Researcher: The target is the SMI1/KNR4 domain protein of Propionibacterium acidifaciens: MEWLNELVKIVPPSNAHNISNGSTQDDSGEFPESYTTLVNTYGPGYFDDFLYLLSLNNENKYLDARFQTRAQRDALHTVNASGERLPDRIESIDDLLVWAMTDNGDVCYWMPSGTGGCVVIMDSRAPEWCFYDMGVTEFMYRLLRKDIIVPIFPPDFPSTIHTFSRL

The starting nanobody, numbered sequentially along its chain, is: QVQLVETGGGLVQAGGSLRLSCATSGFIRMILYMGWYRQAPGKERELVASIINGVYINYADSVKGRFTISRDNAKNTISLEMNSLKPDDTAVYYCNIALMANPDKENWGQGTQVTVSS

Modeller: Every structure and binding effect here is a computed prediction, not a measurement.

Researcher: What is the expected affinity change for the mutant with I28Q, R29S, N53S and Y56F?

Modeller: A large predicted decrease. In the starting design, CDR1's Arg29 lies against target Tyr46, hydrogen-bonds to the Asp49 backbone and forms a salt bridge with Asp103, while CDR2's Asn53 hydrogen-bonds to target Gln68. Serine may be too short for either job, but the mutant has no reliable pose and no substitution is isolated. The starting design remains the current lead.

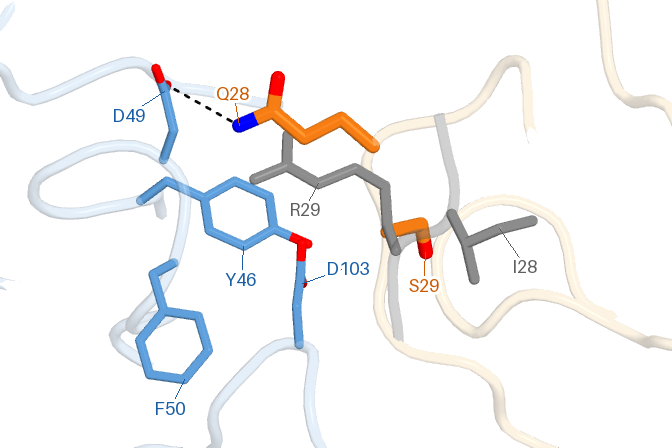
R29S and I28Q near target Tyr46, Asp49 and Asp103, with old side chains gray, new ones orange and target residues blue. Throughout, dashed lines are the polar contacts of just the one model drawn; the discussion ignores those that don't recur across predictions.

Researcher: Estimate whether M30F, L32Y, N53Y and A101G together improve, impair or maintain binding.

Modeller: They likely impair it severely. The binder's Met30 and Leu32 rest on target Tyr52 and Tyr62, respectively. Rings there and at position 53 might crowd the interface, though that is a guess without a dependable model of the complex. None is kept.

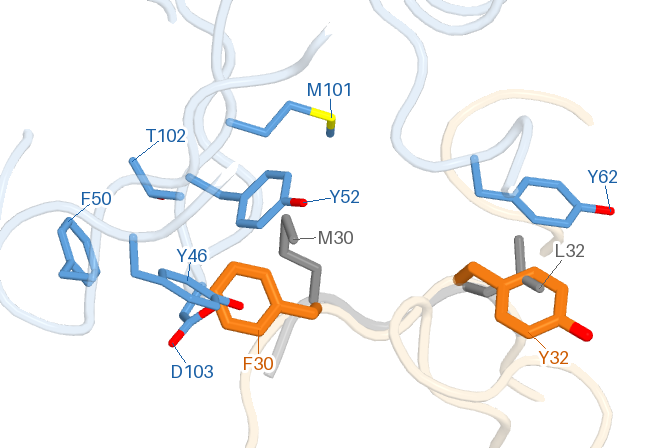
M30F and L32Y laid onto the earlier pose, near target Tyr52 and Tyr62.

Researcher: Choose one label for R29K, M30D, N53D and Y56H combined: beneficial, detrimental or neutral.

Modeller: Strongly detrimental, by prediction, and the binding position becomes uncertain. The backbone of the binder's Met30 hydrogen-bonds to target Asp103, so aspartate here would bring like charges close while giving up hydrophobic packing. That is plausible, but any of the four could contribute.

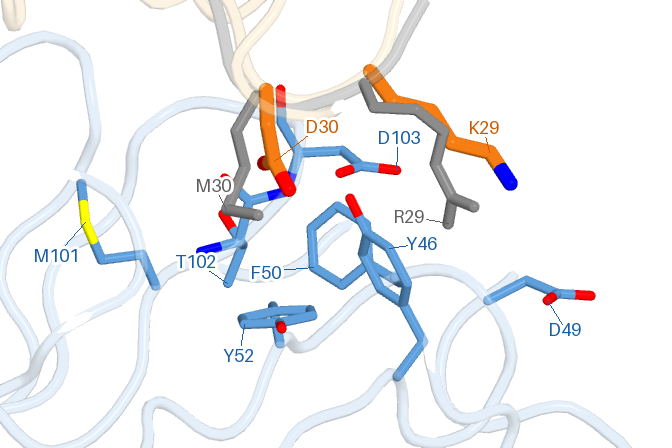
M30D and R29K laid onto the earlier pose, near target Tyr52, Asp49 and Asp103.

Researcher: How is affinity expected to change with P103L?

Modeller: It is predicted to fall sharply, with no convincing pose left. The binder's Pro103, in CDR3, sits against target Tyr62. Proline both packs well on aromatic rings and restricts the backbone. Leucine is also hydrophobic, so the loss suggests that proline's shape or rigidity matters.

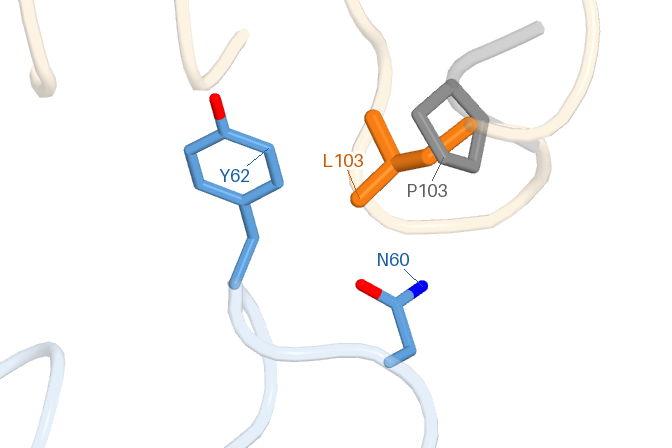
P103L beside target Asn60 and Tyr62.

Researcher: Does V55R improve, impair or maintain binding?

Modeller: It likely impairs it. The binder's Val55, in CDR2, contacts Ala75 on a target helix. Arginine reaches instead to target Val79 and Met122 and forms a salt bridge with Glu84, but the binder's Asn53 loses its hydrogen bond to Gln68. The new charge pair apparently does not repay that rearrangement, and valine stays.

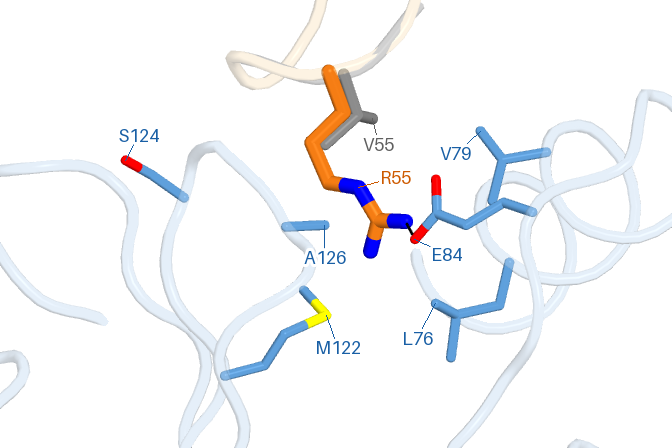
V55R near target Val79, Glu84 and Met122, with the old binder laid onto the new pose.

Researcher: Which label fits F27K?

Modeller: Beneficial, in the prediction. The binder's Phe27, in CDR1, has no lasting contact with the target. Lysine forms a salt bridge with target Asp49 and hydrogen-bonds to its backbone, so an idle side chain now complements an acidic patch. The binder's Met100 also gains packing on target Met101. This mutant becomes the current lead.

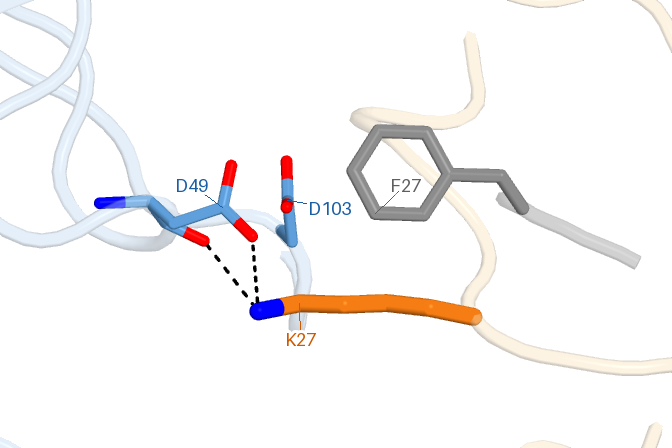
F27K beside target Asp49 and Asp103.

Researcher: What affinity change is expected from G54V, V55L, A98I and A101M?

Modeller: A predicted increase. In CDR2, Gly54 only grazes target Ser124, whereas valine packs against it, Gly105 and Val107. Leu55 keeps the contact with target Ala75 and adds Leu76 and Met122. In CDR3, Met101 settles against target Tyr46, Leu63 and Leu167, where alanine made little contact. Position 98 stays off the interface, and the binder's Asn53 gains hydrogen bonds to target Gln72.

Larger hydrophobic side chains seem to fill unused space, though the credit cannot be divided. All four enter the current lead.

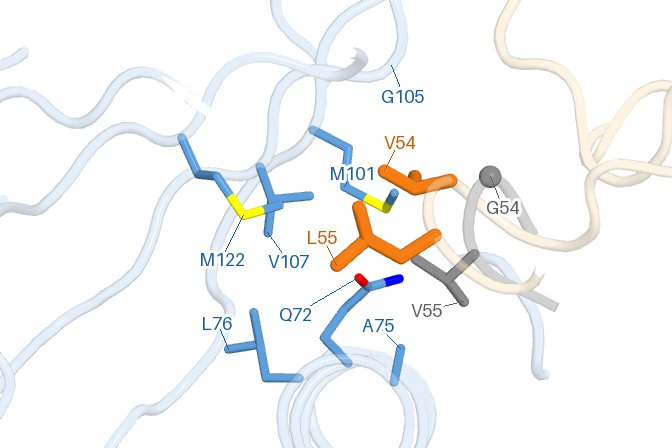
V55L and G54V among target Ala75, Leu76, Gly105, Val107 and Met122.

Researcher: What is your estimate for Y33V with Y56R?

Modeller: They likely improve binding, though the contacts do not explain why. Binder position 33 has no persistent target contact before or after. The binder's Tyr56 lies on target Asp74 and Ala75 and hydrogen-bonds to the latter's backbone, all of which arginine gives up. Its neighbour Asn53 also loses a hydrogen bond to target Gln72. Both substitutions join the current lead.

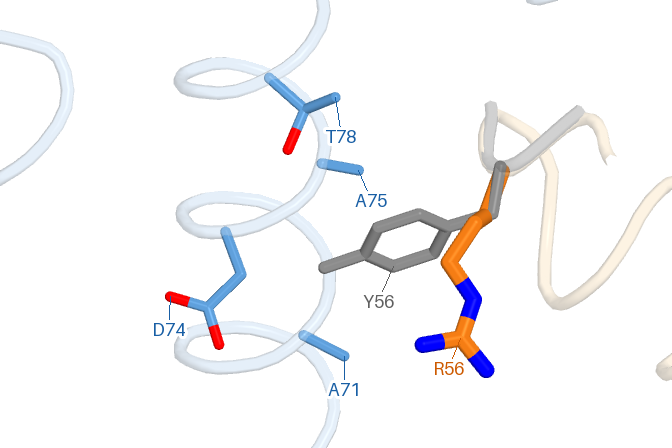
Y56R near target Ala71, Asp74, Ala75 and Thr78.

Researcher: Is R29K alone beneficial, detrimental or neutral?

Modeller: Neutral, as modelled. Like arginine, lysine lies on target Tyr46 and forms salt bridges with Asp49 and Asp103, although it lacks the hydrogen bond to the Asp49 backbone. Either long, positive side chain appears to suit this spot. The current lead keeps arginine.

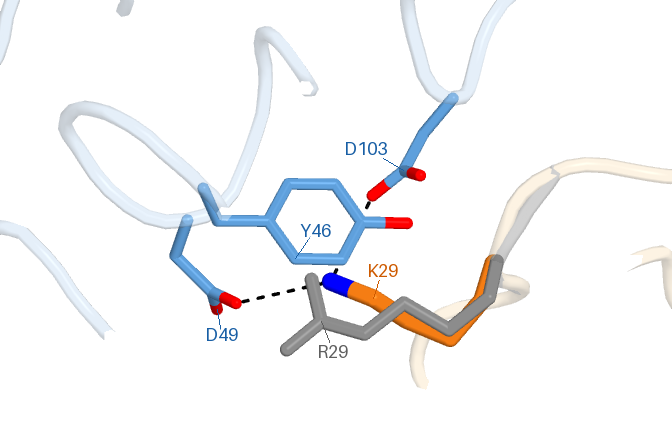
R29K beside target Tyr46, Asp49 and Asp103.

Researcher: What is the expected affinity change for K27H?

Modeller: None to speak of is predicted. In the current lead, Lys27 contacts target Asp49, hydrogen-bonds to its backbone and pairs with Asp103. Histidine touches both aspartates and hydrogen-bonds to Asp103. A polar partner for this patch may be enough, even without a full charge. Lysine stays.

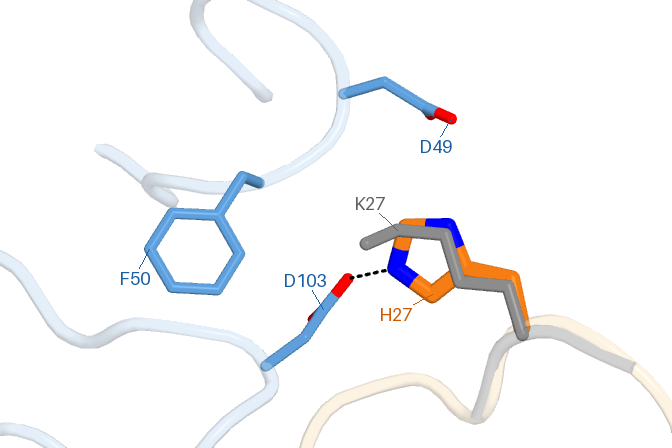
K27H beside target Asp49 and Asp103.

Researcher: Estimate the effect on binding of I28M, L32N, V54N and M101W.

Modeller: They likely impair it greatly. Binder position 28 remains marginal, Asn32 still meets target Tyr62, and Trp101 adds target Tyr52 to methionine's partners. However, the binder's Asn54 loses target Val107, while gaining a backbone hydrogen bond to Ser124. Hydrogen bonds also disappear from binder Asn53 to target Gln68, and from framework Asn73 to the backbone of target Asn104. Polar groups at hydrophobic contacts, or tryptophan's bulk, could be responsible. The current lead stands.

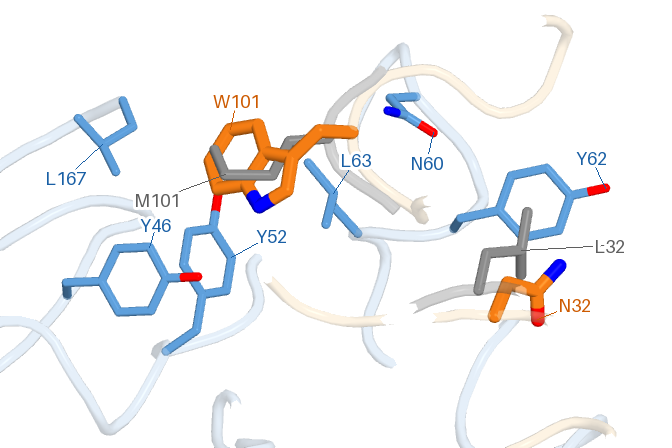
M101W and L32N near target Tyr46, Tyr52, Tyr62, Leu63 and Leu167.

Researcher: Choose a label for I28V with R29S.

Modeller: Neutral, by prediction. Binder position 28 only brushes target Asp103 either way. Serine gives up Arg29's salt bridges and most of its packing, and the binder's Lys27 loses its hydrogen bond to the target's Asp49 backbone. Perhaps that lysine's charge still serves the acidic patch, or new packing of binder Met101 on target Tyr52 compensates. Arg29 thus looks dispensable in this setting, but neither substitution is adopted.

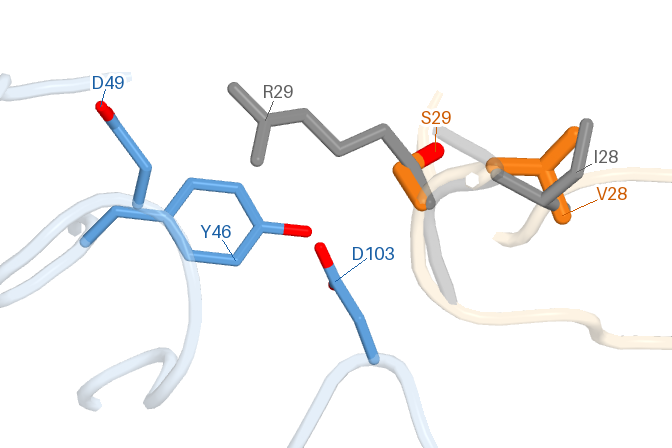
R29S and I28V near target Tyr46, Asp49 and Asp103.

Researcher: What should L32W do to affinity?

Modeller: Decrease it, the prediction says. Tryptophan keeps leucine's contact with target Tyr62 and extends to Phe67 and Ala71 on the helix. Meanwhile the binder's Asn53 loses its hydrogen bond to Gln68 and its backbone bond to Gln72, making different bonds to Ala71 and Gln72. The larger ring probably disturbs this neighbour's fit, so leucine stays.

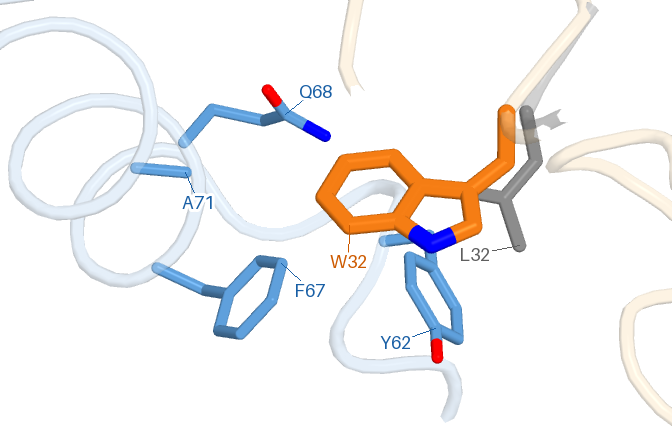
L32W near target Tyr62, Phe67, Gln68 and Ala71.

Researcher: Do L32F, N53Q, L55I and P103N improve, impair or maintain binding?

Modeller: They likely impair it badly. The binder's Phe32 reaches the same helix residues as tryptophan, and Gln53 rests on target Ala71 and Ala75 without asparagine's hydrogen bonds. Its Ile55 keeps leucine's partners, but Asn103 leaves target Tyr62 for Asn60, and Val54 loses target Val107. The changes at 32 and 103 echo the single mutants, though their shares here are unknown. Nothing is carried forward.

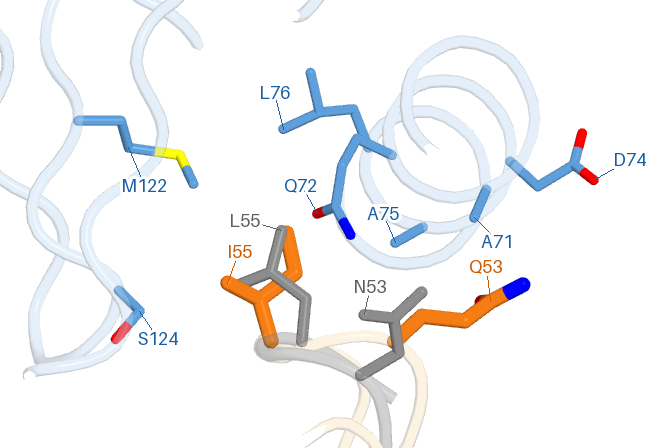
L55I and N53Q near target Ala71, Gln72, Ala75, Leu76 and Met122.

Researcher: Which label suits I28V, R29L, L55G and M101I?

Modeller: Heavily detrimental, as computed. The binder's Val28 stays peripheral, and Leu29 keeps target Tyr46 but no salt bridges. Gly55 abandons the patch around target Leu76 and Met122, while Ile101 holds only target Leu63. The binder's Asn53 also loses its hydrogen bonds. Since the I28V and R29S pair is tolerated, the lost packing at 55 and 101 is the likelier cause. The current lead is unchanged.

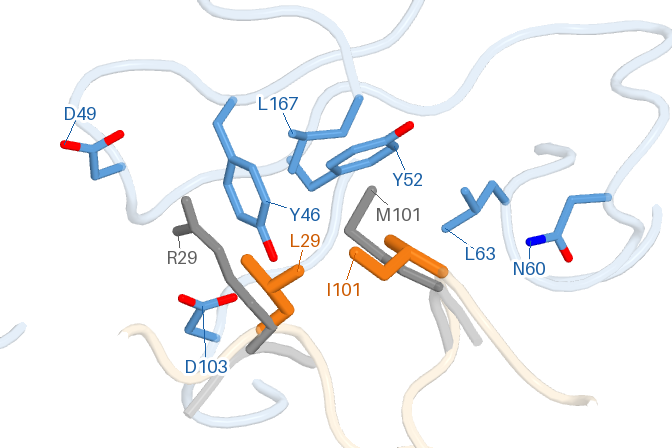
M101I and R29L near target Tyr46, Asp49, Leu63, Asp103 and Leu167.

Researcher: What is the expected affinity change for R29P, L32S, N53H and L55V?

Modeller: A large predicted decrease, with no trustworthy pose. Proline could distort CDR1, serine and valine offer less hydrophobic surface than the leucines they replace, and histidine may not reproduce the bond from binder Asn53 to target Gln68. These possibilities cannot be separated, and the mutant is set aside.

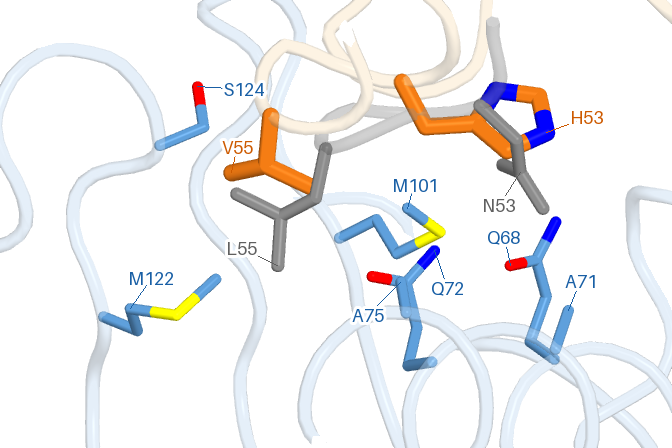
L55V and N53H laid onto the earlier pose, near target Gln68, Gln72, Ala75 and Met122.

Researcher: Which design comes out best overall?

Modeller: The one carrying F27K, Y33V, G54V, V55L, Y56R, A98I and A101M. It is predicted to bind far better than the start, with a confidently modelled interface. Its sequence is: QVQLVETGGGLVQAGGSLRLSCATSGKIRMILVMGWYRQAPGKERELVASIINVLRINYADSVKGRFTISRDNAKNTISLEMNSLKPDDTAVYYCNIILMMNPDKENWGQGTQVTVSS

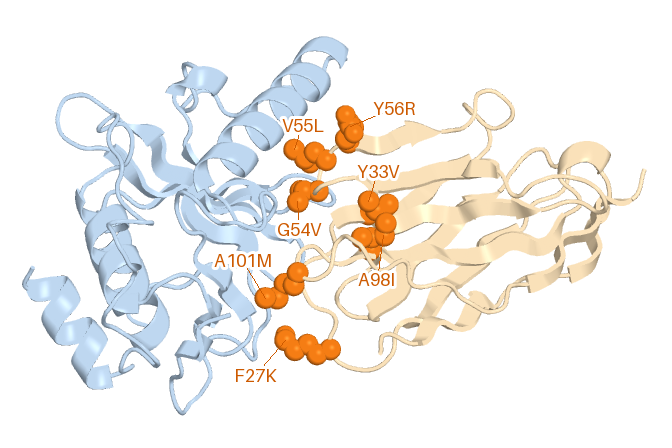
The final complex, with the target pale blue, the binder pale orange and side chains that differ from the start as orange spheres.

Researcher: What does this target want from a binder?

Modeller: The predictions favor a positive or hydrogen-bonding side chain at binder position 27, facing target Asp49 and Asp103. Arginine or lysine at 29 complements the same patch, but appears optional with Lys27 present.

They also favor moderately sized hydrophobic residues. The binder's Val54 covers target Gly105 and Val107, its Leu55 meets Ala75, Leu76 and Met122, and its Met101 meets Tyr46, Leu63 and Leu167, although these gains come as a group. The binder's Met30 packs on target Tyr52, while its Leu32, Met100 and Pro103 surround Tyr62. Framework Arg71 and Asn73 add hydrogen bonds to the target backbone at Asp103 and Asn104.

Binder Asn53 looks worth keeping for its bonds to target Gln68 and Gln72, though it is never changed alone. The predictions argue against tryptophan at 32, arginine at 55 and leucine in place of proline at 103, and against accepting extra contacts that disturb the fit of Asn53.